Researcher: The target is a Lactococcus VapC family toxin of a type II toxin-antitoxin system: MANKIDLGGVESFNQREKFLIDTNILLKILIYPSLFKGETNPYDTFWEEAIDKNLRLFVTPLTISEFINVICRENYKTYMELNDLSSSYYGFKHDYQESVGFREVYEDCLNAVNDDILPHVEVINADKKILTSLSKNSNLMKDYNDLIYYSLALNEGLSIITHDSDFLQIKEDIKIYTYL

The starting design is a 67-residue minibinder: SRDKEIRAARLQFGGVVRLLMEEVAKAEENGESVEAVEKQIEKLFEKFPDKVEILALLIEEAMEKYK

Computed backbone of the complex, before any changes:
């Protein structure tokens, strides 16, 4: 059975436990640290303890790609909204990606990856064998990246840190750490 | 911390703010009104009222790039 673990109730972490960090967690830690006025972002508490205790944190290259893409596209989306623009008039590839705004945020994303993420994580990949087997569990996850996370957790003995309730539907004995 | 908040704001808004300041610089260079960009900045502040102080810092930072 999937085991939802309330991060707020965890008094200590097993230092040998391996944690797969979902993209939404990195976003909450690095982009939205002050989302809650006057309140600490609860995932900041986890992140600070994980670094202090040298916990075994894992990401995939897809995690990093999603992190960068979300940030760049949210900047584009905000700009479009402020100007009442459509993608047919101001396109992401031909207009925004050629702009100084994109160049600056992309460079900041690369620096954040190198300075704030990669020093604290191990990188893990799904090999061809794992990717080939994903169709067996397609009814559990509707997002291909979530299927990869599920399969990595199962095959590599990882717990998952996430704010995505879709992982709570897992039937296998995988620990799901969340503040949900 | 304040430094962490500023770094986060650069990721969240840095691209948007830089584009708006480029529009200001172009309008001023051409002797044109900045009213349209001021409305965009006002909308940005209205959308993120809890971030007005940080956004103001990002705007000041972006303006330095057009000296």

How does it sit?

Modeller: Every structure and outcome here is computed; nothing is measured. Binder helix 1 lies against target I31 and P33, with its L11 reaching C109 and A112. The following loop hydrogen-bonds to target N75 through its backbone. Helix 2 covers target Y79 and Y96, helix 3 meets target E81 to D84, and helix 4 approaches target E104.

Researcher: Binder R18, in helix 2, rests on target V100, G101 and E104, forming a salt bridge with the last. What happens to affinity with R18E?

Modeller: Predicted affinity holds steady, so the starting design remains the incumbent. Glutamate still lies against V100 and E104, despite the like charge. The salt bridge appears dispensable.

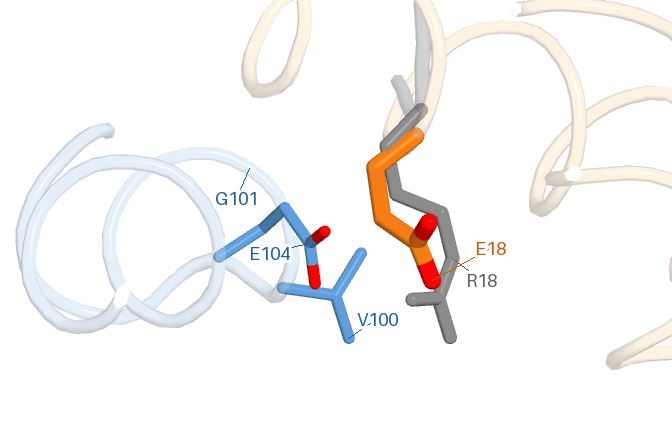
R18E beside target V100, G101 and E104, with the old side chain gray, the new one orange and target residues blue. Dashes in these pictures mark polar contacts in a single prediction; only those that persist from model to model count as bonds in the text.

Researcher: Binder A62, in helix 4, has no lasting target contact. What does A62K do to binding?

Modeller: Predicted binding strengthens, making this the incumbent. The lysine takes over from binder K65 in pairing with target E104, and binder Y66 gains a hydrogen bond there. A long cationic side chain probably suits this acidic surface.

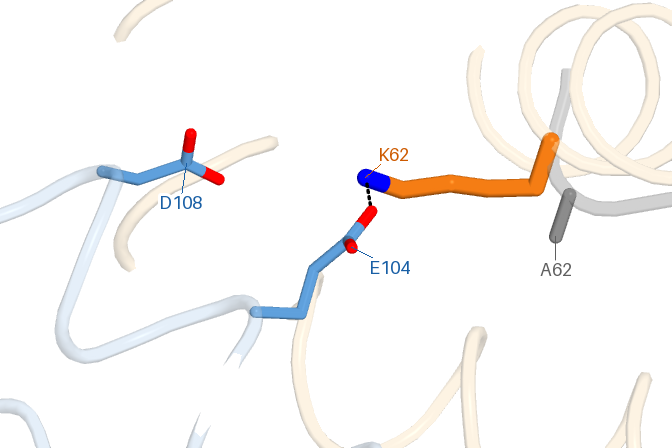
A62K with target E104 and D108.

Researcher: Binder R10, in helix 1, only grazes target V105 and D108. Is R10E an improvement?

Modeller: No, a predicted step backward. Glutamate hardly contacts D108 either, but repulsion from this acidic patch could act at a distance.

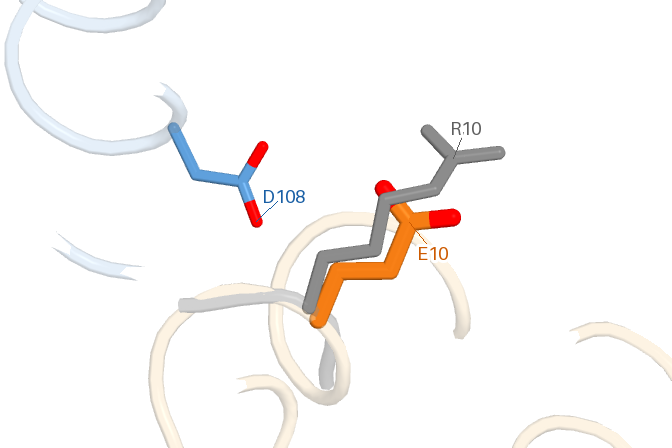
R10E with target D108.

Researcher: Binder Q40, in helix 3, hydrogen-bonds to target N83. How does affinity respond to Q40K?

Modeller: Predicted affinity rises, and the mutation is kept. Lysine retains the bond and also packs against N83, while binder K43 gains a hydrogen bond to the backbone of target E81. Extra positive charge near target E81 and D84 may help.

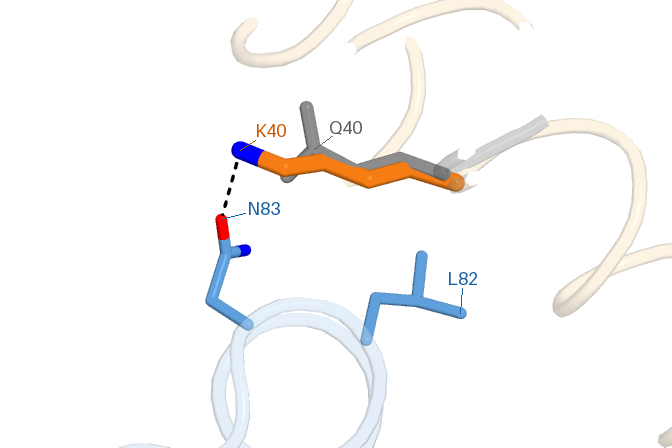
Q40K with target L82 and N83.

Researcher: Binder E23, in helix 2, now just brushes target Y79 and N83. What follows for binding from E23M?

Modeller: Predicted binding is essentially unchanged, so the incumbent stays. Methionine settles against Y79, but that nonpolar contact seems to add little.

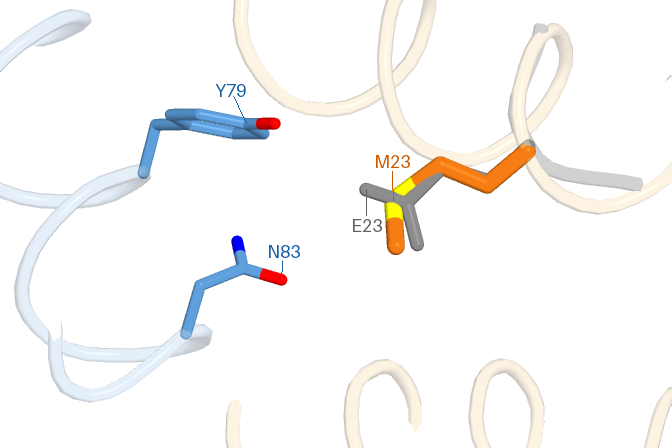
E23M with target Y79 and N83.

Researcher: Binder L19, in helix 2, nestles against target Y79, Y96 and G101, while binder K40 bonds to target N83. Does L19K with K40L beat the incumbent?

Modeller: No, it is predicted to be far worse. K19 keeps only Y79, and L40 touches N83 without hydrogen bonding. A charge probably suits the aromatic site poorly, though either mutation could be responsible.

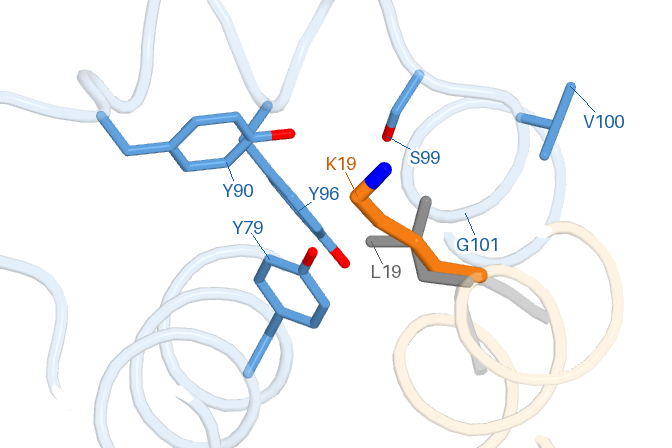
L19K with target Y79, Y96 and G101.

Researcher: Binder R18 lies along target V100, G101 and E104, with L19 placed as before. Where does affinity go with R18E plus L19I?

Modeller: Predicted affinity falls sharply. E18 sits near the like charge of E104, which loses its contact with binder Y66, while I19 keeps leucine's partners. R18E alone was tolerated, casting suspicion on isoleucine's branched shape, but that was before A62K and Q40K.

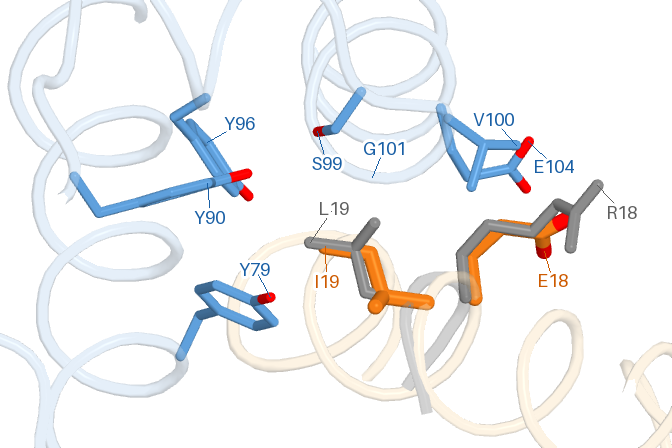
L19I and R18E with target Y79, Y96, V100, G101 and E104.

Researcher: Binder L11, in helix 1, fits among target I31, I71, D108, C109 and A112, and binder loop residue F48 skims target T78. How do L11I and F48Y together affect binding?

Modeller: Predicted binding becomes much weaker. I11 loses D108, C109 and A112, while Y48 remains marginal. Isoleucine branches closer to the backbone and probably fills the pocket less well, although this mutant doesn't isolate it.

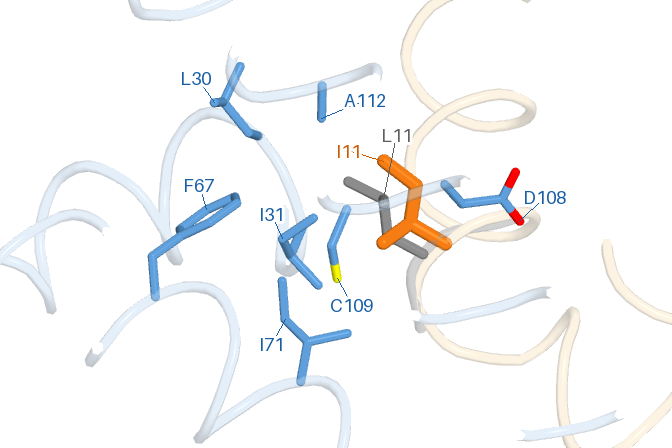
L11I with target I31, I71, D108, C109 and A112.

Researcher: Binder Y66, in helix 4, leans on target E104 and hydrogen-bonds to it. Is Y66H an advance?

Modeller: No, the two are predicted to be roughly equal, and tyrosine stays. Histidine makes the same contacts, suggesting that either polar ring serves.

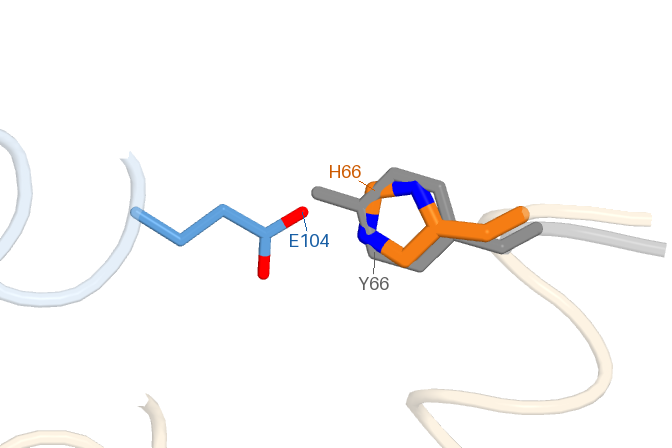
Y66H with target E104.

Researcher: Binder F13, ending helix 1, scarcely meets target N75, while binder G15, in the loop, bonds to it through the backbone. What happens to affinity with F13Y and G15E?

Modeller: Predicted affinity drops steeply. Y13 stays peripheral, but E15 presses against target G101 and V105, and binder residues 15 and 16 both lose their backbone bonds to N75. The loop may need glycine's small size and flexibility, though F13Y cannot be excluded.

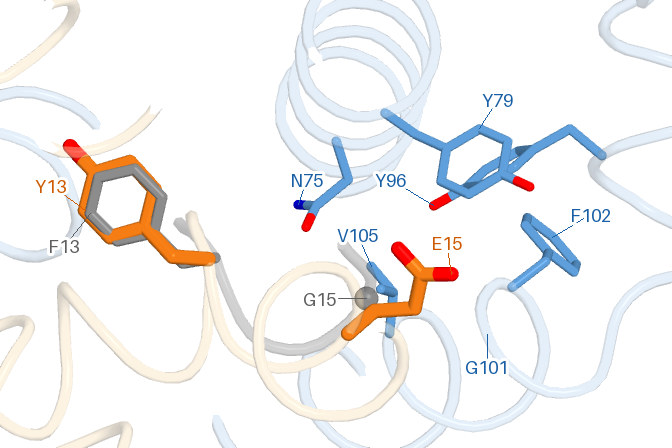
G15E and F13Y with target N75, G101 and V105.

Researcher: Binder A8, in helix 1, sits against target I31 and P33, and binder E22, in helix 2, against target V100. What is the consequence of A8L with E22D?

Modeller: Much weaker predicted binding. L8 trades I31 for target L30, the shorter D22 hardly reaches V100, and binder Y66 leaves target E104. Crowding at position 8 and lost reach at 22 are both plausible causes.

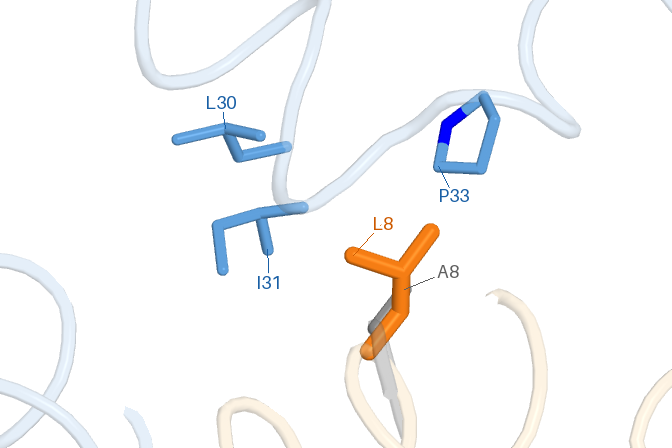
A8L with target L30, I31 and P33.

Researcher: Binder G14, in the loop, makes only glancing contact with target N75 and E104. Does G14D improve on the incumbent?

Modeller: No, it is predicted to be about level and isn't kept. Aspartate lies against target E104 and D108, where added contact may offset charge repulsion.

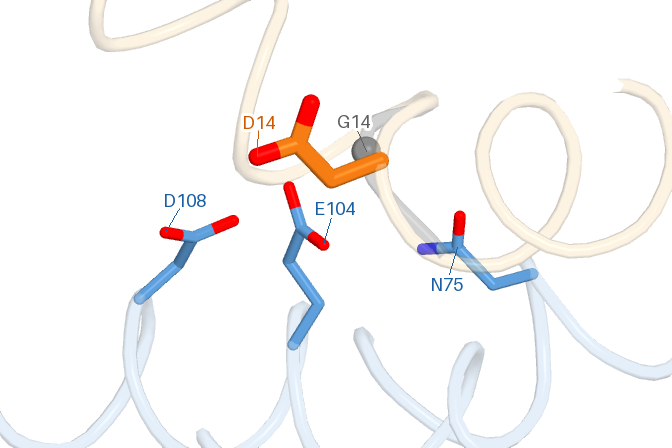
G14D with target N75, E104 and D108.

Researcher: Binder A8 still rests on target I31 and P33. What does A8S do to affinity?

Modeller: Predicted affinity holds steady, and alanine stays. Serine hydrogen-bonds to the backbone of target L30 and I31, apparently a fair exchange for alanine's packing.

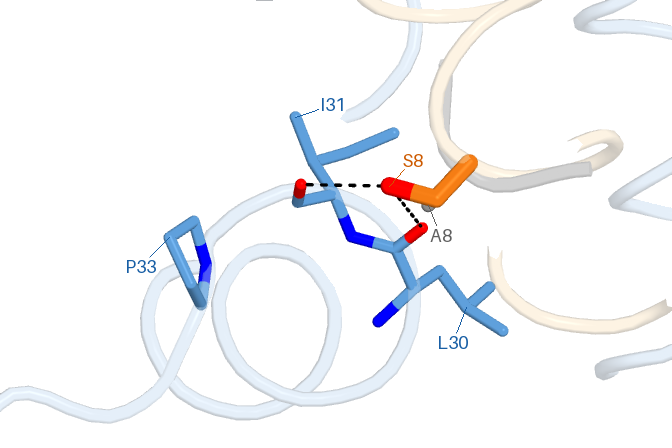
A8S with target L30, I31 and P33.

Researcher: Binder R18 still covers target V100, G101 and E104, while binder M63, in helix 4, has no persistent target contact. How does binding change with R18P and M63K?

Modeller: Predicted binding strengthens, and both mutations join the incumbent. P18 packs against V100 and E104, while K63 stays clear of the target. Binder G15 gains a backbone bond to target Y96, though binder V16 loses its bond to target N75. Proline near the start of helix 2 may steady the loop, and lysine may complement the target's acidic surface, but their effects can't be separated.

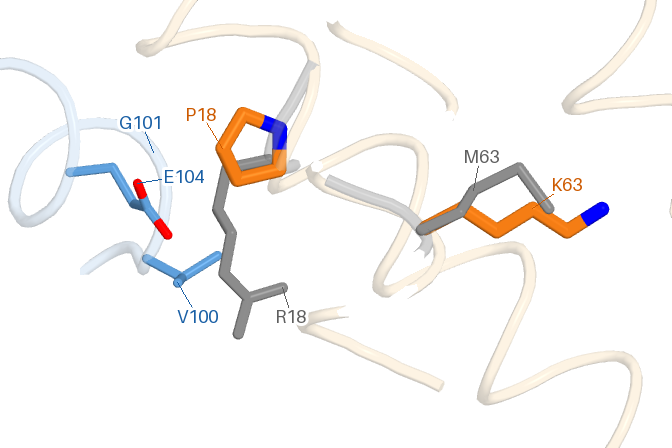
R18P and M63K with target V100, G101 and E104.

Researcher: Binder R7, in helix 1, forms a salt bridge with target D116. Is R7H an improvement?

Modeller: No, it is predicted to be roughly equal, so arginine stays. Histidine makes no lasting contact, implying that the bridge contributes little.

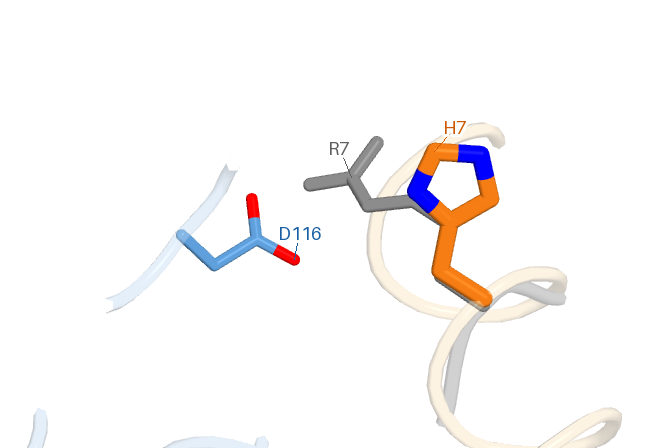
R7H with target D116.

Researcher: Binder L11 now contacts target L30, I31, I71, D108, C109 and A112, and binder L19 contacts target Y79, Y96 and S99 through G101. What happens to affinity with L11D and L19I?

Modeller: Predicted affinity falls heavily. D11 keeps its backbone bond to target N75 but packs only against I31, and brings a like charge near D108. I19 loses V100. An acid in a largely nonpolar pocket is a likely cost, though L19I may contribute.

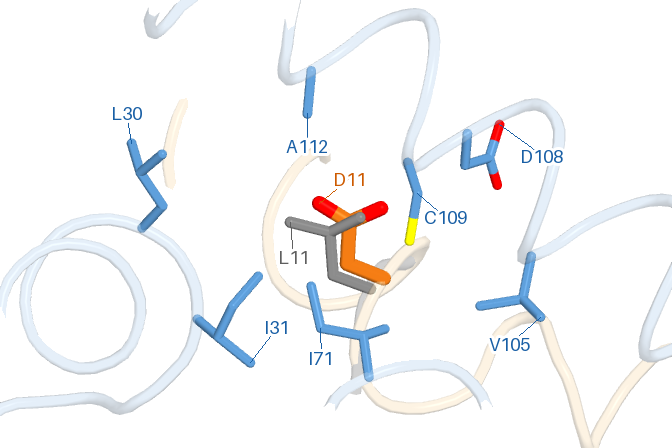
L11D with target L30, I31, I71, D108, C109 and A112.

Researcher: Which design comes out best?

Modeller: The one carrying R18P, Q40K, A62K and M63K, predicted to bind far better than the start, with a confidently modelled interface: SRDKEIRAARLQFGGVVPLLMEEVAKAEENGESVEAVEKKIEKLFEKFPDKVEILALLIEEKKEKYK

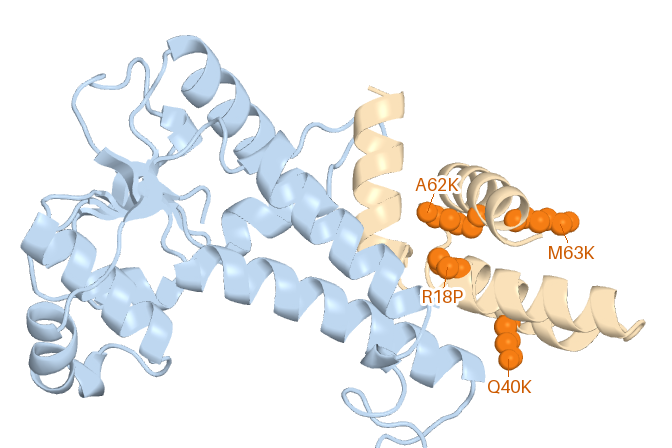
The final complex, with the target pale blue, the binder pale orange and side chains that differ from the start as orange spheres.

Researcher: What does this target want from a binder?

Modeller: The predictions favor leucine at binder position 11, in the pocket around target I31, I71 and A112, and at 19, against target Y79 and Y96. They favor glycine at 15, bonding to target N75 and Y96, and a small residue at 8. Those preferences rest largely on paired mutations.

Single mutations support lysine at binder positions 62 and 40, facing target E104 and N83, and allow either tyrosine or histidine at 66. Proline at 18 and lysine at 63 are favored as a pair.

The predictions argue against an acid at binder position 10 and, less certainly, against charge or isoleucine at 11 and 19, or bulk at 8 and 15.